Reshaping a minibinder against a putative quinol monooxygenase

The starting design was a minibinder of 92 residues that laid its first helix, and part of its second strand, against a putative quinol monooxygenase from Uliginosibacterium. All the structures and binding effects described here came from computational prediction, and none was measured at the bench.

The target sequence was: MSIHVFASVTPKPEHLAAAEAILREAVTHSRKEPGCLRYDLFRTVQGEPGFQFFETYTDQAALAAHAQSAHFQTLKEQITPLLARPLAISITTAVDVAV

The binder began as: GRYRVRVSFTVELDKDSSAPKEFELALIQAPYETMGLGKIKFKIRPVGGYAIFDITFESETDDEEEAEEKLEEFEELKEELLELRRELKRRQ

Co-folded model of the target and the binder:
């Protein structure tokens, strides 16, 4: 059963550009993971400036491997001082997803 | 850093229940709720009818006061996870 993750990243306004650069690196590394089927980065259009991820993993074990990867730990170290609030995630399974 | 902070513990859950997957999700989510805390590592191994989680929290710093604060935060997180384990066992 595929696992879909929605994640929100809300940097302090003065750190938006630096945060985007860090997040683009995370996209590159995450897409190399065998169990990561999708890792898309979005910019918020309305409201508080920030970013959203939409991620897909082959199963829960693949999500666990992502969460423990060296590159994800690097992402957390780099991004944490730039954030206005903690990262937020929602871990889901599909109800109806277009192919 | 000069100070290494580490807390390690194990959690044992019935491998044939939903509890191991629920506990693993909590471990996946915990770093998001505790940004800046450090590294959370875990390994799951089957032993008989159990899934055994080997869990380690760790951080390094050059500041003794920061190290003490990190240790307190790690112990708080450990207690939250042990409470979750107790709740999941009640449901088994």
């Amino acid at each position: 059963m595929s696992i879909h993750v929605f994640a929100s990243v809300t940097p302090k306004p003065e750190h938006l550009a630096a945060a985007e650069a860090i997040l683009r690196e995370a996209v590159t590394h995450s897409r190399k993971e065998p169990g990561c089927l999708r890792y898309d980065l979005f910019r918020t259009v309305q409201g508080e400036p920030g970013f959203q991820f939409f991620e897909t993993y082959t199963d829960q074990a693949a999500l666990a491997a992502h969460a423990q990867s060296a590159h994800f730990q690097t992402l957390k170290e780099q991004i944490t001082p730039l954030l206005a609030r903690p990262l937020a995630i929602s871990i889901t399974t599909a109800v109806d997803v277009a192919v | 850093g000069r100070y290494r902070v580490r807390v390690s513990f194990t959690v044992e859950l019935d491998k044939d229940s939903s509890a191991p997957k629920e506990f693993e999700l909590a471990l996946i989510q915990a770093p998001y709720e505790t940004m800046g805390l450090g590294k959370i590592k875990f390994k799951i191994r089957p032993v008989g009818g159990y899934a055994i989680f080997d869990i380690t929290f760790e951080s390094e710093t050059d500041d003794e006061e920061e190290a003490e604060e990190k240790l307190e935060e790690f112990e708080e997180l450990k207690e939250e996870l042990l409470e979750l384990r107790r709740e999941l066992k009640r449901r088994q």

Along that helix, the binder's Lys21, Glu24 and Leu25 gathered around the target's Gln60. Its Ile28, Gln29 and Tyr32 covered a hydrophobic patch that included target Leu63, Phe72, Leu87, Ile89 and Ile91, and its Met35 reached target Thr80, Leu83 and Pro86. From the strand, binder Phe42 met target Gln68. Each candidate was made by mutating the incumbent, the best binder up to that point.

The first candidate carried L25Y, Y32F and K41R. Leu25 had rested on target Gln60 and Ile91, Tyr32 on target Phe72, Leu87 and Ile89, and Lys41 had grazed target Gln68. Computed binding went down, and the mutations were dropped. Tyr25 gained a hydrogen bond to target Gln60, but Phe32 lost target Leu87, which may have mattered more.

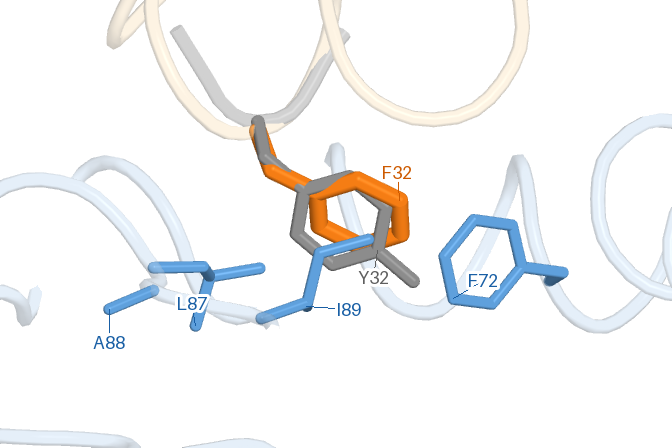
Y32F, with the old side chain in gray, the new one in orange, and target Phe72, Leu87, Ala88 and Ile89 in blue. Throughout, dashed lines are the polar contacts of just the one model drawn; the text goes by what most predictions agree on, which may be fewer bonds.

Next came F42W alone, where Phe42 had leaned on target Gln68 and made a backbone hydrogen bond to it. The modelled interaction got much stronger, and this became the incumbent. Trp42 kept the same contacts, so they did not explain the gain, though the broader indole ring plausibly covered more surface.

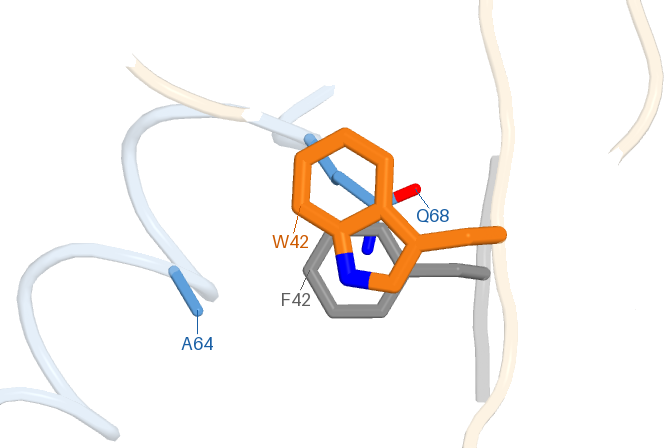
F42W beside target Ala64 and Gln68.

E24D, L25H and G36S followed. Glu24 had hydrogen-bonded to target Gln60, Leu25 had lain against target Gln60 and Ile91, and Gly36 had skimmed target Thr80. This candidate came out far behind in the prediction. It could not be placed reliably, so any reason was a guess: a shorter acid and a more polar neighbor may have loosened that end of the helix.

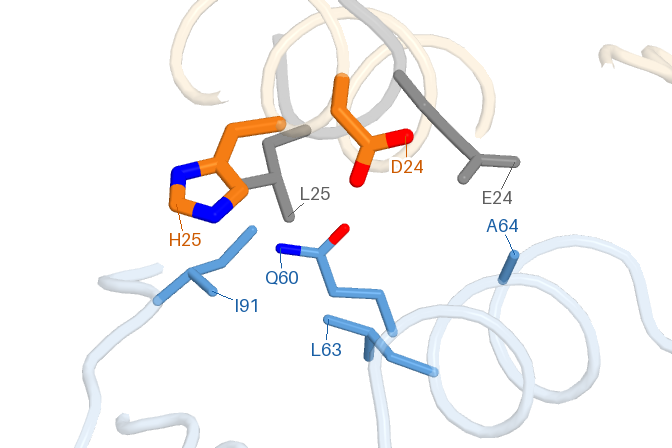
L25H and E24D near target Gln60, Leu63, Ala64 and Ile91.

Another candidate combined I28L, E33D and K39N. In the incumbent, Ile28 touched target Leu63, Ala64, Ala67 and Ile91, while Glu33 and Lys39 formed salt bridges with target Lys76 and Glu77, respectively. The result was a poorer predicted binder. Both bridges vanished, and Leu28 retained only target Leu63 and Ala64. Either the lost charge pairs or the altered branching could have been responsible.

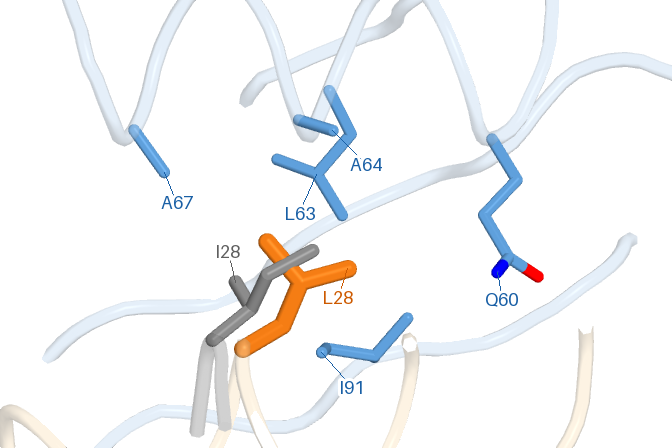
I28L among target Leu63, Ala64, Ala67 and Ile91.

Then came L25V, E33T and W42Y, at residues that had met target Gln60 and Ile91, target Lys76, and target Gln68, respectively. Computed binding went down sharply. Val25 scarcely reached its partners, Thr33 made no salt bridge, and Tyr42 lacked the backbone hydrogen bond. Loosening helix and strand together probably accounted for the drop.

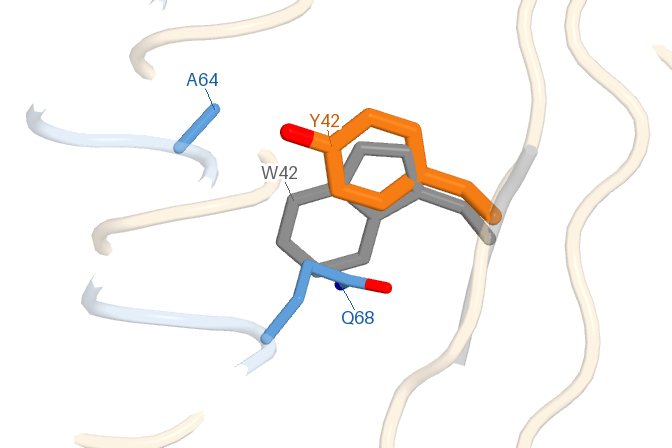
W42Y next to target Ala64 and Gln68.

P31S, E33T and M35A were tried together. Pro31 had brushed target Pro86, Met35 had rested against it, and Glu33 had paired with target Lys76. The candidate came out far ahead in the prediction, and all three mutations joined Trp42 in the new incumbent. Target Lys76 now had a backbone hydrogen bond with Ser31 and a contact with Ala35, while binder Tyr32 gained a hydrogen bond to target His66. Removing a proline and a long side chain may have let the helix settle differently, although no single mutation could be credited.

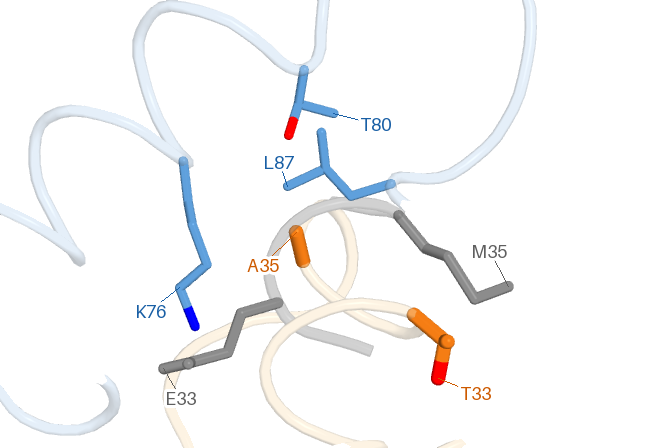
M35A and E33T near target Lys76, Thr80 and Leu87, with the old binder laid onto the new pose.

R85E reversed a charge on the binder's second helix, where Arg85 had no lasting contact with the target. It was predicted to be neutral, and the incumbent stayed. Glu85 made no lasting contact either, presumably lying outside the interface.

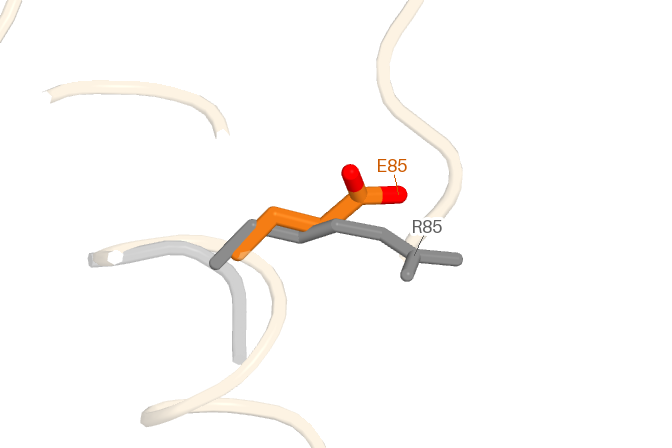
R85E, with no target residue near enough to draw.

The next candidate brought D14P, S31L and A35F. Asp14 had no regular partner on the target, whereas Ser31 and Ala35 both engaged target Lys76. The modelled interaction got weaker. Leu31 met target Ala67 instead, Phe35 met target Ile79, Leu83 and Leu87, and binder Tyr32 lost its bond to target His66. The added hydrophobic bulk seemed to disturb the seating of the helix, though a proline in the first strand might also have hurt.

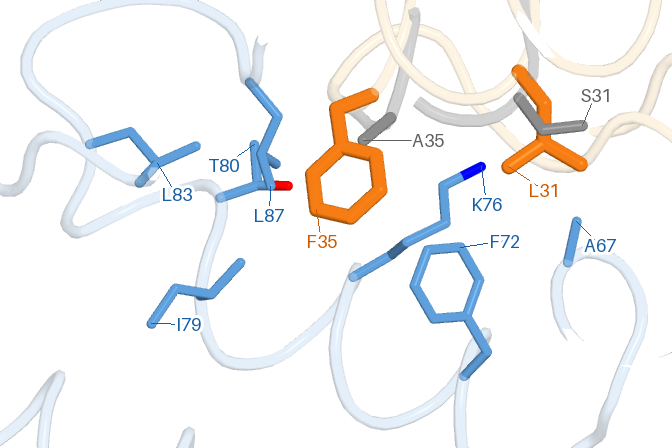
A35F and S31L amid target Ala67, Lys76, Ile79, Leu83 and Leu87.

L25V, A35V and K39R changed the leucine on target Gln60 and Ile91, the alanine on target Lys76, and the lysine now on target Gln73. Together they were predicted to be deleterious. Arg39 kept its partner and binder Tyr32 gained a hydrogen bond to target Glu55, but Val25 only grazed the target and Val35 shifted to target Thr80. Valine was perhaps too short at one site and too bulky at the other.

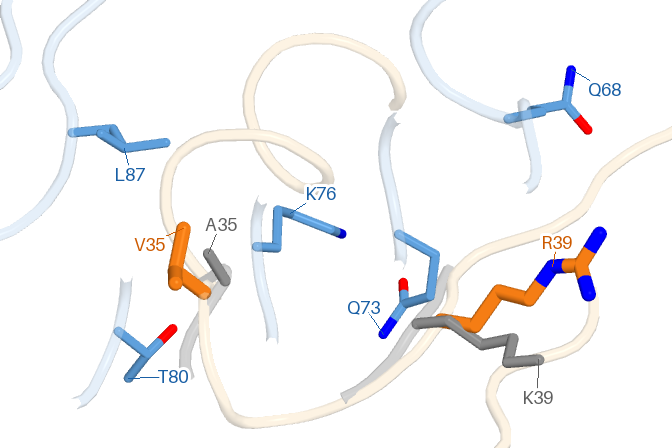
A35V and K39R near target Gln73, Lys76 and Thr80.

With L25Q, T33S and A35I, the same leucine and alanine changed again, along with Thr33, which had lightly touched target Pro86 and Leu87. Computed binding went down. Gln25 hydrogen-bonded to target Gln60 but gave up target Ile91, Ile35 moved to target Thr80 and Leu83, and Ser33 remained marginal. The new contacts apparently did not repay the lost ones.

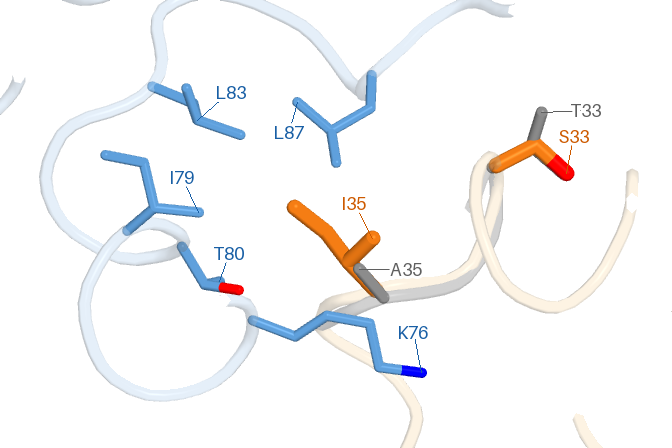
A35I and T33S beside target Lys76, Thr80, Leu83 and Leu87.

E83R replaced binder Glu83, a second-helix residue with no stable hold on the target. The candidate finished about level in the prediction and was not kept. Arg83 found no partner, which likely explained the indifference.

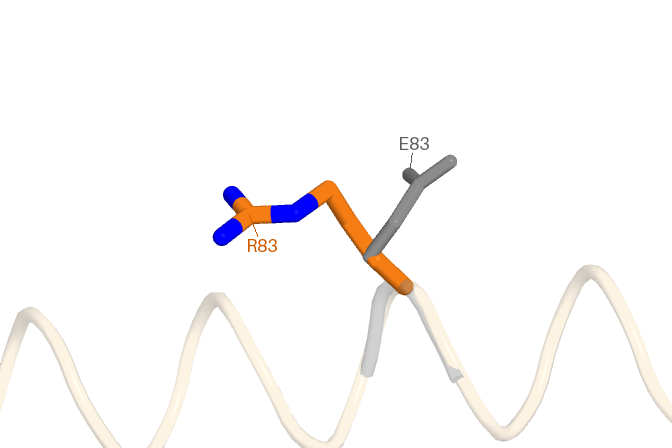
E83R, with no target residue within drawing range.

L25G, A35R and K39S returned to the residues touching target Gln60 and Ile91, target Lys76, and target Gln73. They made a poorer predicted binder. Gly25 and Ser39 hardly reached the target, and Arg35 held no consistent contact. Lost packing was a likely cause, and glycine also tends to destabilize helices.

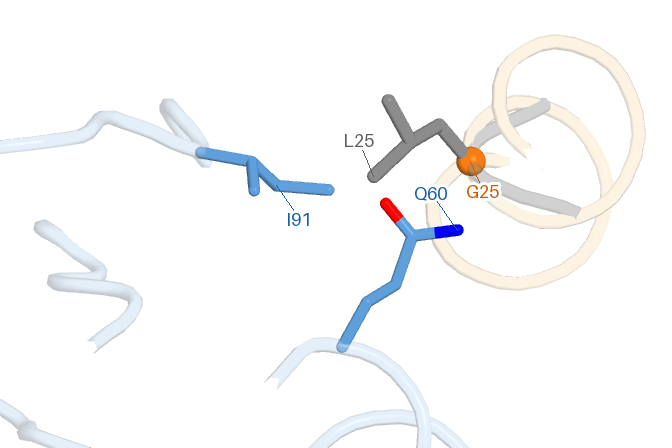
L25G opposite target Gln60 and Ile91.

K21Y, I28F and Y32M came next. Lys21 had made a backbone hydrogen bond to target Gln60, Ile28 had covered target Leu63, Ala64 and Ile91, and Tyr32 had bonded to target His66 from the hydrophobic patch. The modelled interaction got far weaker. No dependable arrangement emerged, but phenylalanine may have crowded the patch, and methionine offered neither tyrosine's ring nor its hydroxyl.

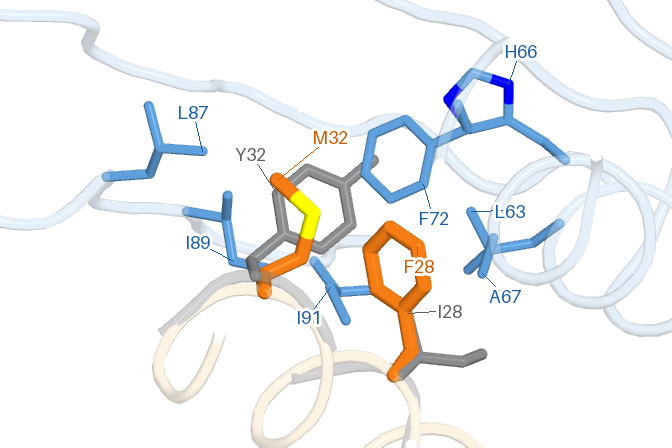
Y32M and I28F with target Leu63, His66, Phe72, Ile89 and Ile91.

K39R was then made alone, at the lysine lying against target Gln73. Computed binding was essentially unchanged, and the incumbent remained. Arg39 preserved both charge and contact, suggesting that the two valines had caused the earlier decline involving this mutation.

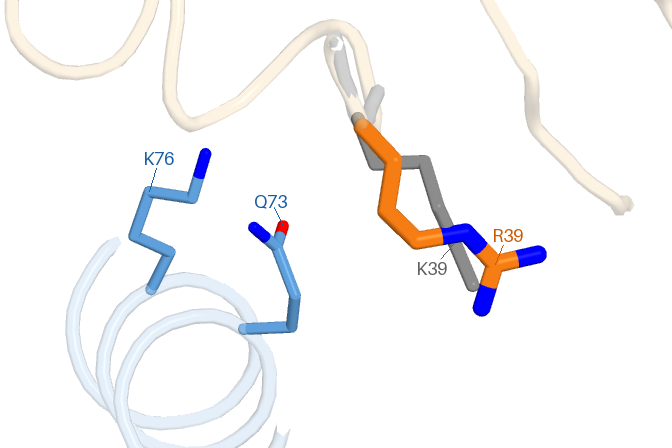
K39R alongside target Gln73 and Lys76.

A further candidate held K21R, S31K and Y32D. Lys21 and Ser31 had made backbone hydrogen bonds to target Gln60 and Lys76, and Tyr32 had engaged target His66, Phe72, Leu87 and Ile89. The set was predicted to be strongly deleterious. The binder's position was too uncertain to read contacts from. Plausibly, a charged aspartate suited the hydrophobic patch badly, and Lys31 repelled target Lys76.

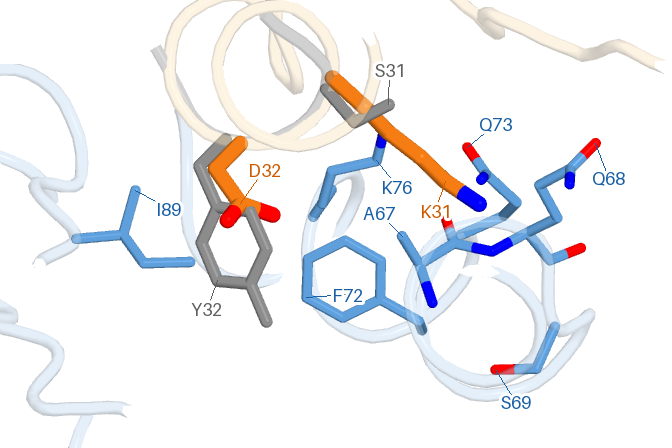
Y32D and S31K near target Phe72, Lys76 and Ile89, with the variant laid onto the earlier design's pose.

L25R, S31Y and Y32I altered that same serine and tyrosine, plus the leucine on target Gln60 and Ile91. This candidate came out behind in the prediction. Arg25 added a hydrogen bond to target Gln60, and Tyr31 spread over target Ala67, Phe72 and Lys76. Ile32 kept the hydrophobic contacts but could not bond to target His66, while binder Glu24, Ile28 and Ala35 each lost packing, suggesting a poorer fit along the helix.

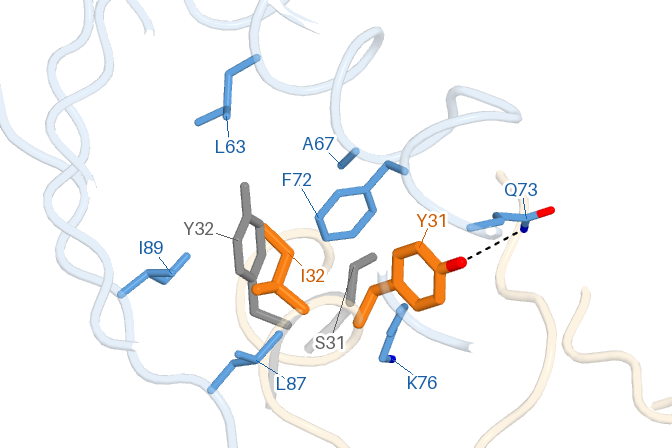
Y32I and S31Y among target Ala67, Phe72, Lys76, Leu87 and Ile89.

S31Y also appeared with G36M and W42H. Ser31 had bonded to target Lys76, Gly36 had just reached target Thr80, and Trp42 had lain across target Ala64 and Gln68. Computed binding went down. Tyr31 and Met36 made backbone hydrogen bonds to target Lys76, and His42 added a bond to target Gln68 but left target Ala64. Binder Glu24, Ile28 and Ala35 lost the same packing as before, hinting that the shared Tyr31 displaced the helix.

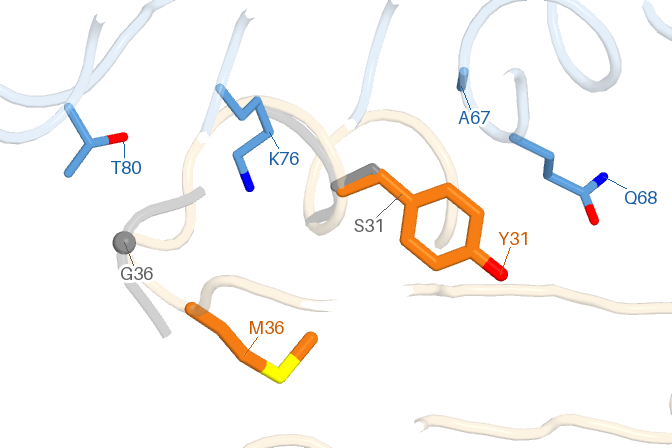
S31Y and G36M near target Ala67, Gln68, Lys76 and Thr80.

The best design overall therefore carried P31S, E33T, M35A and F42W. It was a far better predicted binder than the start, with a confidently modelled interface.

Its sequence was: GRYRVRVSFTVELDKDSSAPKEFELALIQASYTTAGLGKIKWKIRPVGGYAIFDITFESETDDEEEAEEKLEEFEELKEELLELRRELKRRQ

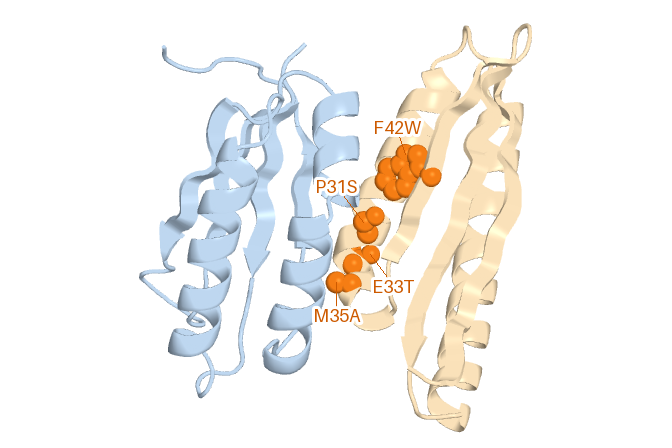
The whole final complex, with the target pale blue, the binder pale orange, and the side chains that differ from the start as orange spheres.

For this target, the predictions favored a helix with a hydrophobic center: leucine at binder position 25 to reach target Ile91, isoleucine at 28 over target Leu63 and Ala64, and tyrosine at 32, pairing a ring on target Phe72, Leu87 and Ile89 with a hydrogen bond to target His66. Around that center, binder Lys21 and Glu24 hydrogen-bonded to target Gln60, and binder Gln29 to the backbone of target Ile89.

They also favored small residues at binder positions 31 and 35, beside target Lys76, and tryptophan at 42, against target Ala64 and Gln68. Only the tryptophan's benefit was isolated, and the other preferences were inferred from grouped mutations. Lysine and arginine served about equally at binder position 39, and charge reversals on the second helix made little difference. The changes to avoid, by these predictions, were shortening Leu25, replacing Ile28, Tyr32 or Trp42, and adding bulk at 31 or 35, even when the candidate gained hydrogen bonds in return.